A phenylalanine on a loop stands out in the otherwise helical site on this target, a putative NTP binding protein with a STAS domain from Chromatiaceae. Every structure and effect described here is predicted, and nothing rests on a binding measurement.

Target sequence: MNPSPLTPCGPGRWCLSGALDFSTVTGLASEAGTLFRDQAALGLAHMEIDLSDLDASNSAGLALLLEWVEMARERGIRLTYRQLPDSLSRIATFSNLQSILPLEEINRVSNDL

Starting minibinder, 68 residues: GPPAEFLQSLSPRALAYALRIFVREGELPGPSPAFLRFRRAARIFRRNPGSRRAKRRAAEAFERYMNQ

In silico complex, binder last:
Amino acid sequence: MNPSPLTPCGPGRWCLSGALDFSTVTGLASEAGTLFRDQAALGLAHMEIDLSDLDASNSAGLALLLEWVEMARERGIRLTYRQLPDSLSRIATFSNLQSILPLEEINRVSNDL
Amino acid sequence: GPPAEFLQSLSPRALAYALRIFVREGELPGPSPAFLRFRRAARIFRRNPGSRRAKRRAAEAFERYMNQ
Repeated sequence: MNPSPLTPCGPGRWCLSGALDFSTVTGLASEAGTLFRDQAALGLAHMEIDLSDLDASNSAGLALLLEWVEMARERGIRLTYRQLPDSLSRIATFSNLQSILPLEEINRVSNDL
Repeated sequence: GPPAEFLQSLSPRALAYALRIFVREGELPGPSPAFLRFRRAARIFRRNPGSRRAKRRAAEAFERYMNQ
């Protein structure tokens, strides 16, 4: 079994670690798809991914995070991200995509609002 | 630059976002005839996800775009 950079780290929370670049994102997309499918089968409606352990990342990382939003949405899972690195936030803002990323930091008030 | 296999693995909406990001960040060339042909072929495949022909045509257009 290959160790995954995306691991459980709390109730309904997964932690993502390591570097996101063009050499890693294809494998991560495949493994996360399995995770989302398995969690949806268990009835999970909300997942939270903590990015605080993420090394420096680039545009490939942002693209991957956006793909995961789509994969989760297709399976009825509300996905949120915590601790988005400033480098990715800057890229999202320059591409006018900041509203597409579901950030817990921005939604500190209850997510059922 | 972004690997072709990564872009080919993305869902259609995520691919649209990724293209915007990568062009903005300089990872892919800006708008060109090859880019527009690829975007059109990708849209056709997105509307016909079971079509192996549409998938192949989008991949071919992507390769031409990446090799311009």

That loop residue is target Phe22, and the binder happens to have a Phe22 of its own. The binder meets the site mainly through its first two helices. Each step applies substitutions to the running best, initially the starting design, and is compared with it.

## Step 1: F6L/S11T/Y17E/I21Q

What does F6L/S11T/Y17E/I21Q do to the design?

Predicted binding is far weaker, and the variant cannot be placed reliably. Binder Tyr17 had rested on target Leu66, Leu97 and Ile100, and binder Ile21 on target Ser59, Leu62 and Leu97. Polar replacements probably suit this greasy patch poorly, although the other two substitutions may share the blame.

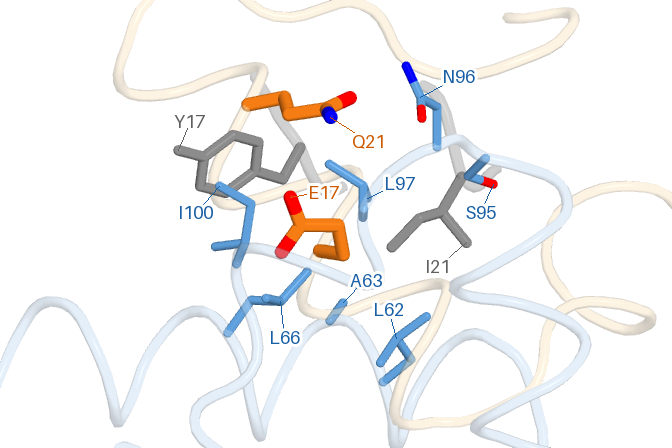
I21Q and Y17E are overlaid on the earlier pose, with old side chains gray, new ones orange, and target residues including Leu62, Leu66 and Leu97 blue. Dashes in these pictures mark polar contacts in a single prediction; the text goes by what most predictions agree on, which may be fewer bonds.

## Step 2: G1Q/E5V/S9A/R13E

How does G1Q/E5V/S9A/R13E fare?

Computed binding goes down. Binder Arg13 formed a salt bridge with target Glu70, whereas Glu13 sets one negative charge beside another. That reversal is the likeliest cause, since the other three positions only grazed the target. A new contact between binder Gln1 and target Thr26 does not make up the loss.

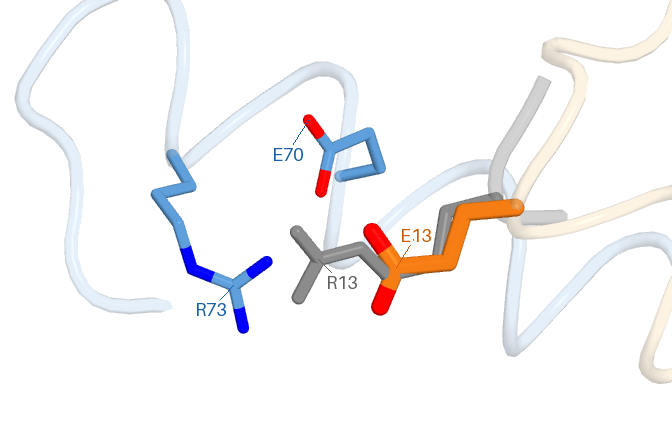
R13E is shown with target Glu70 and Arg73.

## Step 3: G1S/F6I/L10A/E25R

Which way does G1S/F6I/L10A/E25R move the prediction?

It is strongly disfavored by the calculation, which finds no dependable complex. Binder Phe6 had covered target Val25 and Ala63, binder Leu10 lay against target Glu67, and binder Glu25 against target Ser59 and Ile91. Shrinking the first two may remove packing, but that cannot be separated from the charge reversal at the third.

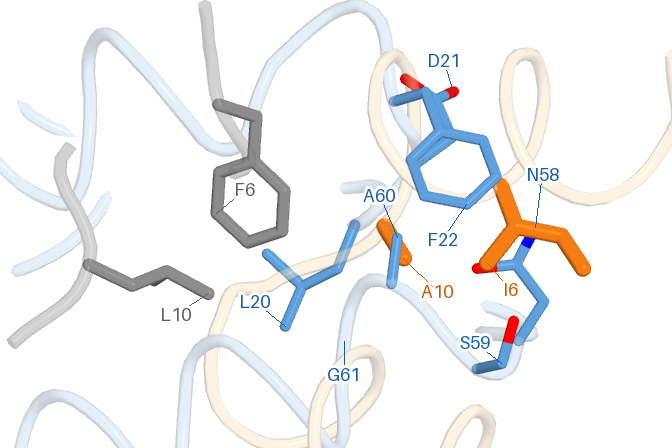
F6I and L10A are overlaid on the earlier pose, with target Phe22, Ser59 and Ala60 among the residues drawn.

## Step 4: P2I

What follows from P2I alone?

Computed binding drops sharply, leaving the binder's position uncertain. Binder Pro2, at the start of helix 1, sat against target Phe22. Isoleucine is also hydrophobic, so the loss suggests a need for proline's ring, which stacks well on aromatic faces and restrains the backbone.

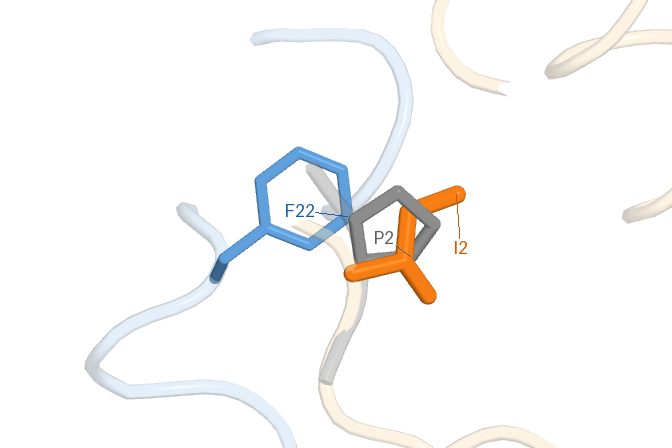
P2I appears beside target Phe22.

## Step 5: F6L/S11D/F22W/E27L

How does the calculation treat F6L/S11D/F22W/E27L?

The set is computed to be very unfavorable, with no trustworthy binding mode. Binder Phe22 had fitted among target Phe22, Ser59, Ala60 and Ala63, where tryptophan may be too large. Binder Ser11 had hydrogen-bonded to target Glu67, which could repel an aspartate. Neither explanation is tested separately here.

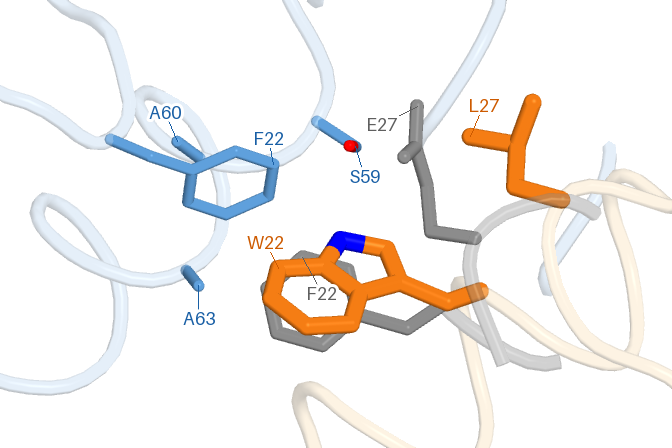
F22W and E27L are superimposed on the earlier pose with target Phe22, Ser59, Ala60 and Ala63.

## Step 6: F6I

What happens when F6I is made by itself?

It is predicted to weaken binding greatly, and no clear docking remains. Isoleucine is shorter than phenylalanine and branches near the backbone, so it probably cannot reach from helix 1 to target Val25 and Ala63 as the ring did. This substitution alone could account for step 3.

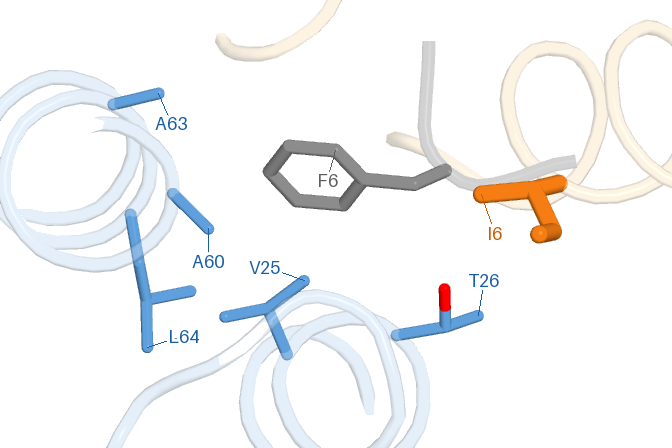
F6I is laid onto the earlier pose near target Val25, Thr26, Ala63 and Leu64.

## Step 7: G1Q/A14Q/Y17D/R24L

Where does G1Q/A14Q/Y17D/R24L lead?

Predicted binding is much weaker, without a settled arrangement of the chains. Aspartate at binder position 17 would bring charge to the target's leucine-rich patch. Leucine cannot reproduce the side-chain hydrogen bond from binder Arg24 to the backbone of target Phe94, and binder Gln14 may crowd target Glu67. Any of these could contribute.

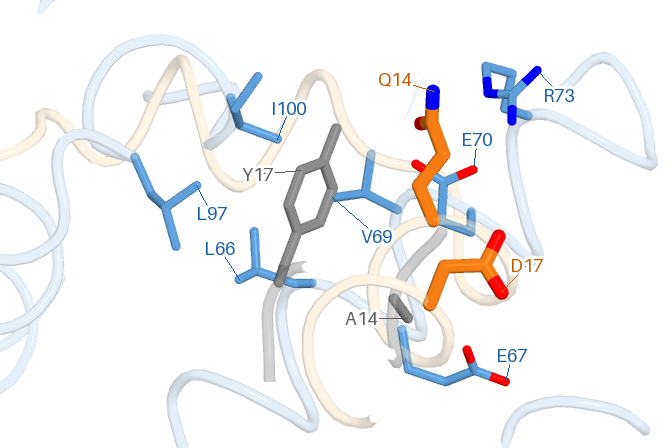
Y17D and A14Q are overlaid on the earlier pose near target Leu66, Glu67, Leu97 and Ile100.

## Step 8: A14S

What is the effect of A14S?

Computed binding is about the same. Binder Ser14 keeps alanine's contact with target Glu67 and adds a hydrogen bond to it. Such a bond may only repay the cost of taking both groups away from water. The substitution is not carried forward.

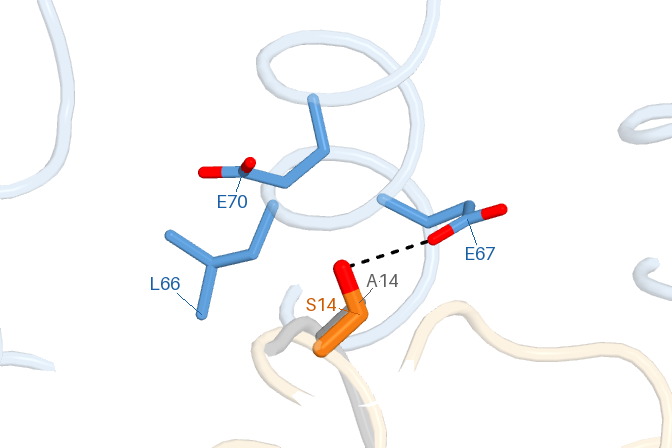
A14S is shown with target Leu66, Glu67 and Glu70.

## Step 9: P2D/R13Y/I21R/F22N

How does P2D/R13Y/I21R/F22N compare with the running best?

The calculation disfavors it heavily and gives no credible placement. Three nonpolar binder residues become polar or charged: Pro2 and Phe22, which touched target Phe22, and Ile21, which touched target Leu62 and Leu97. The salt bridge to target Glu70 also becomes impossible, so the damage probably has several sources.

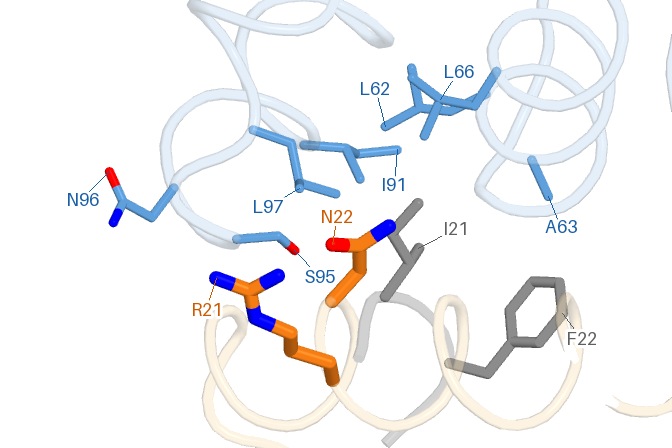
F22N and I21R are set on the earlier pose with target Leu62, Ala63, Ile91 and Leu97.

## Step 10: L10P/Y17L/R20E/E27F

What comes of L10P/Y17L/R20E/E27F?

Computed binding falls steeply, and the new contacts cannot be read reliably. Leucine keeps binder position 17 hydrophobic but may lack tyrosine's reach. Binder Arg20 had donated a hydrogen bond to the backbone of target Ser95, which glutamate's side chain cannot do. Proline might also distort the binder loop between helices 1 and 2.

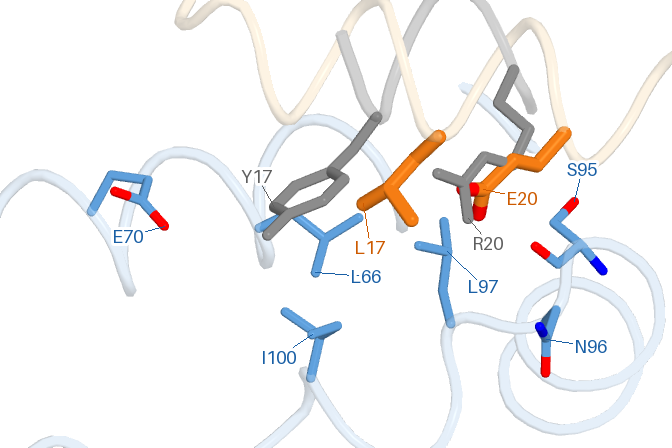
Y17L and R20E are overlaid on the earlier pose near target Leu66, Ser95, Leu97 and Ile100.

## Step 11: F22Y

What does the added hydroxyl of F22Y do?

It makes predicted binding far weaker, and the complex is no longer well defined. Binder Phe22 lay close against target Phe22, Ser59, Ala60 and Ala63. The hydroxyl presumably finds too little room there, or is buried without a hydrogen-bond partner.

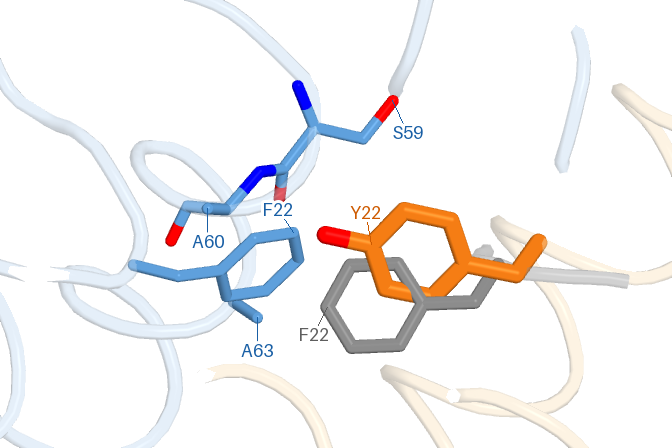
F22Y appears with target Phe22, Ser59, Ala60 and Ala63.

## Step 12: P3F

How does the design respond to P3F?

The substitution is computed to be unfavorable. Binder Pro3 touched only target Phe22, while Phe3 also reaches target Val25 and Ala60. However, binder Pro2 and Phe22 both lose contact with target Phe22, and binder Phe6 trades target Ala63 for Ala29. The new ring seems to displace neighbors that were better placed.

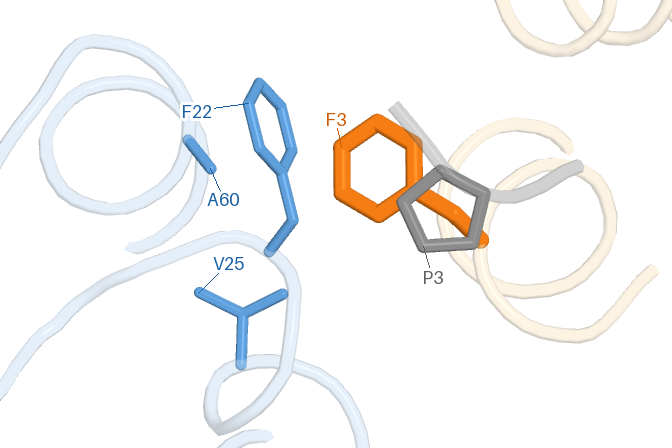
P3F is shown with target Phe22, Val25 and Ala60.

## Step 13: Y17I

What is predicted for Y17I?

Binding is computed to be much weaker, with no convincing fit to the target. Hydrophobic character alone appears insufficient at binder position 17. Tyrosine's long, flat side chain spanned target Leu66, Leu97 and Ile100, a stretch that compact isoleucine probably cannot cover.

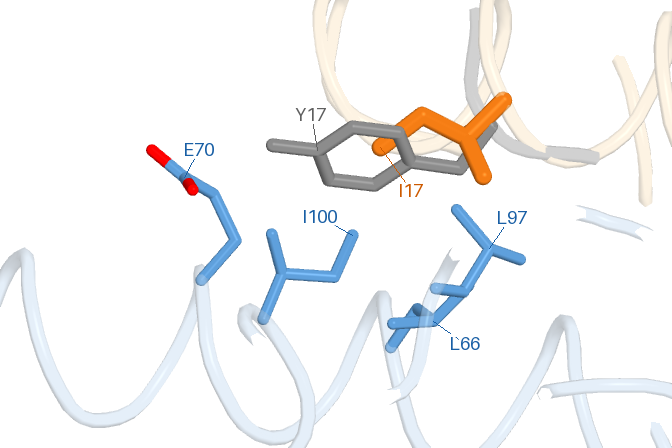
Y17I is drawn with target Leu66, Glu70, Leu97 and Ile100.

## Step 14: G1Y/Y17A/A18G/F22L

How does G1Y/Y17A/A18G/F22L turn out?

It is predicted to weaken binding severely, and the binder's orientation becomes unreliable. Helix 2 gives up both the ring that lay on target Leu97 and the ring that met target Phe22. Glycine at binder position 18 may also loosen the helix, though the individual costs are unknown.

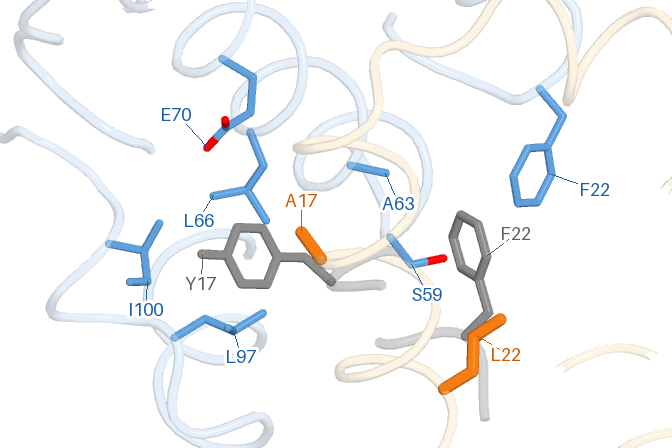
F22L and Y17A are superimposed on the earlier pose with target Phe22, Ala63, Leu66 and Leu97.

## Step 15: P3E

What follows from P3E?

Predicted binding is far stronger, and this variant becomes the running best. Binder Glu3 still rests on target Phe22, which now also meets binder Phe6 and, from helix 4, Phe62. Binder Glu25 gains a hydrogen bond to target Ser59 while leaving Ile91, and binder Phe22 loses target Ala60 and Ala63.

The binder may be settling more fully around the target's loop phenylalanine. Removing proline is not a sufficient explanation, because P3F did that too. A flexible side chain perhaps allows a shift that a bulky ring obstructs, and glutamate generally suits the start of a helix.

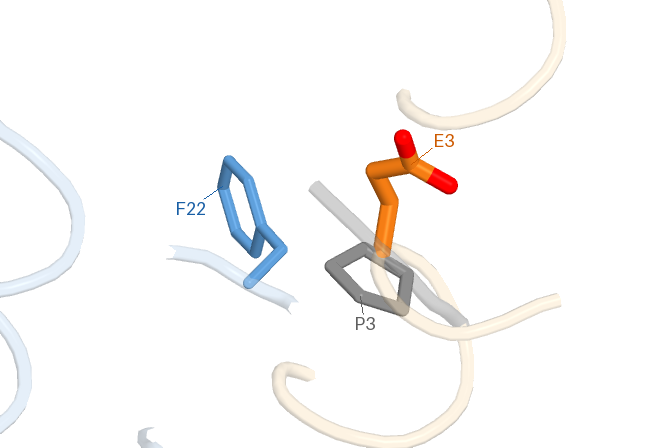
P3E appears beside target Phe22.

## Step 16: L10M/R20Q/R24K/L28A

With Glu3 in place, what does L10M/R20Q/R24K/L28A do?

Computed binding goes up, and all four substitutions join the running best. Binder Met10 keeps leucine's contact with target Glu67 and extends to Ala63. Binder Gln20 retains arginine's hydrogen bond to the backbone of target Ser95 and its contact with Leu97, but loses the bond to Asn96. Binder Lys24 leans on target Phe94 without arginine's backbone hydrogen bonds, and binder position 28 makes no lasting contact either way.

Elsewhere, binder Phe6 gains target Thr26, while binder Tyr17 and Ile21 lose target Leu66 and Ser59, respectively. The extra packing by Met10 and Phe6 may outweigh these losses, but no single substitution can be credited.

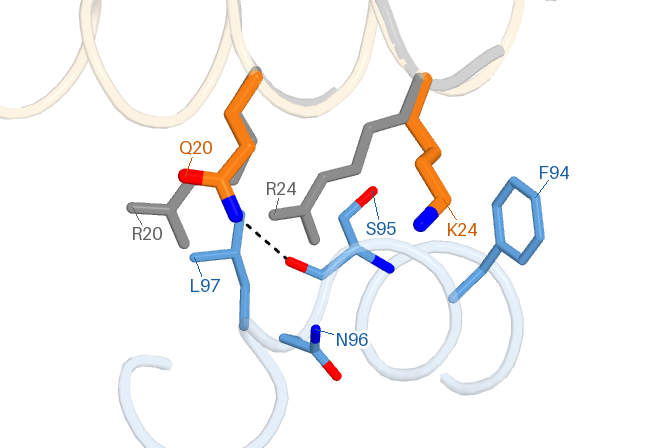
R20Q and R24K are shown with target Phe94, Ser95, Asn96 and Leu97.

## Step 17: F6R/M10Y/A14L/Q20E

How does F6R/M10Y/A14L/Q20E fare?

It is strongly disfavored by the calculation, and no reliable complex emerges. Binder Phe6 had come to touch target Phe22, Val25, Thr26, Ala63 and Leu64, a largely nonpolar surface that probably suits arginine poorly. Larger residues at binder positions 10 and 14 may crowd target Glu67, and binder Glu20 lacks glutamine's hydrogen-bond donor.

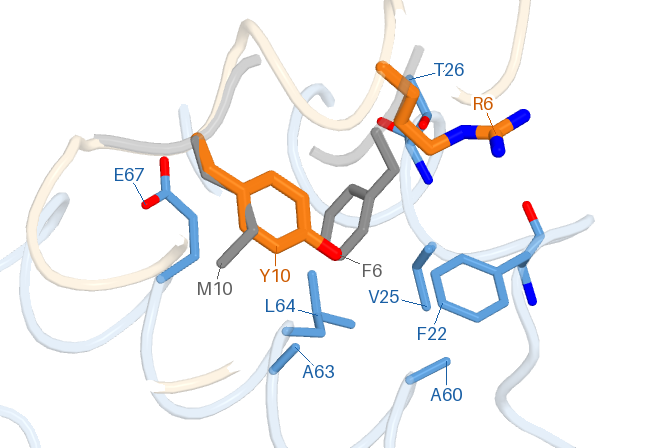
F6R and M10Y are overlaid on the earlier pose near target Phe22, Val25, Ala63 and Glu67.

## Step 18: P31E

What is the effect of P31E?

Predicted binding is essentially unchanged. Binder position 31 lies in a loop, where neither proline nor glutamate holds a contact with the target, which probably explains the indifference. The running best keeps Pro31.

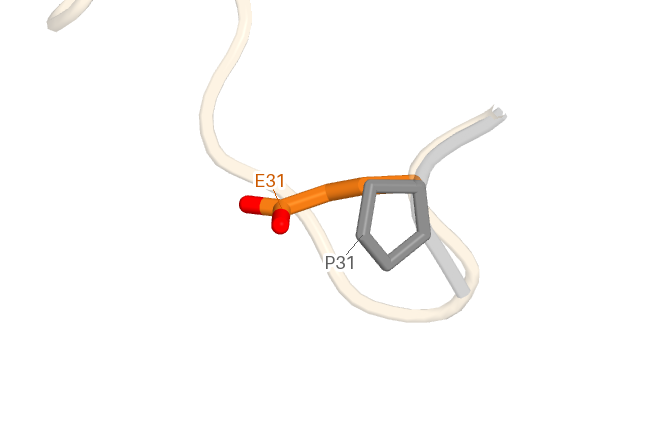
P31E is shown with no target residue near enough to draw.

## What the target asks of a binder

The best design overall comes from step 16 and carries P3E/L10M/R20Q/R24K/L28A. Its predicted binding is far stronger than that of the starting design, and its interface is modelled with confidence.

Final sequence: GPEAEFLQSMSPRALAYALQIFVKEGEAPGPSPAFLRFRRAARIFRRNPGSRRAKRRAAEAFERYMNQ

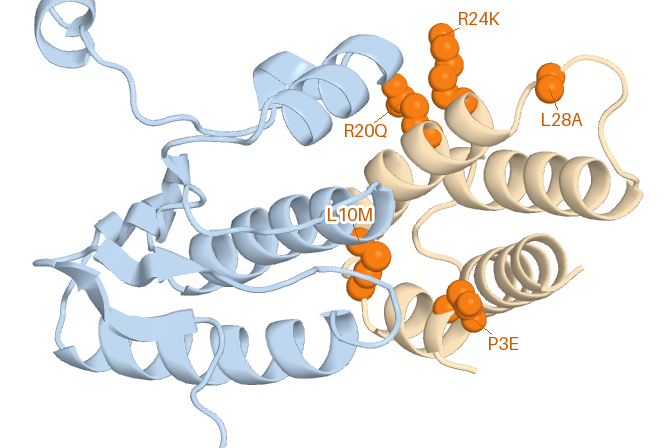
The whole final complex is shown with the target pale blue, the binder pale orange, and side chains that differ from the start as orange spheres.

The predictions favor surrounding target Phe22, here with binder Pro2, Glu3, Phe6, Phe22 and Phe62. Glutamate at position 3 is the only gain traced to one substitution. They also favor covering the patch formed by target Leu62, Leu97 and Ile100 with binder Tyr17 and Ile21, although Ile21 was changed only in combinations.

Around this core, the favored design pairs binder Ser11 with target Glu67, binder Arg13 with target Glu70, binder Gln20 with the backbone of target Ser95, and binder Glu25 with target Ser59. Binder Met10 and Lys24 add packing. Support for these choices is less direct, since none was varied alone.

The calculations argue against isoleucine at binder positions 2, 6 and 17, a bulky ring at 3, and even an added hydroxyl at 22. Less certainly, they discourage putting charge on the target's nonpolar patches or an acid opposite its Glu70.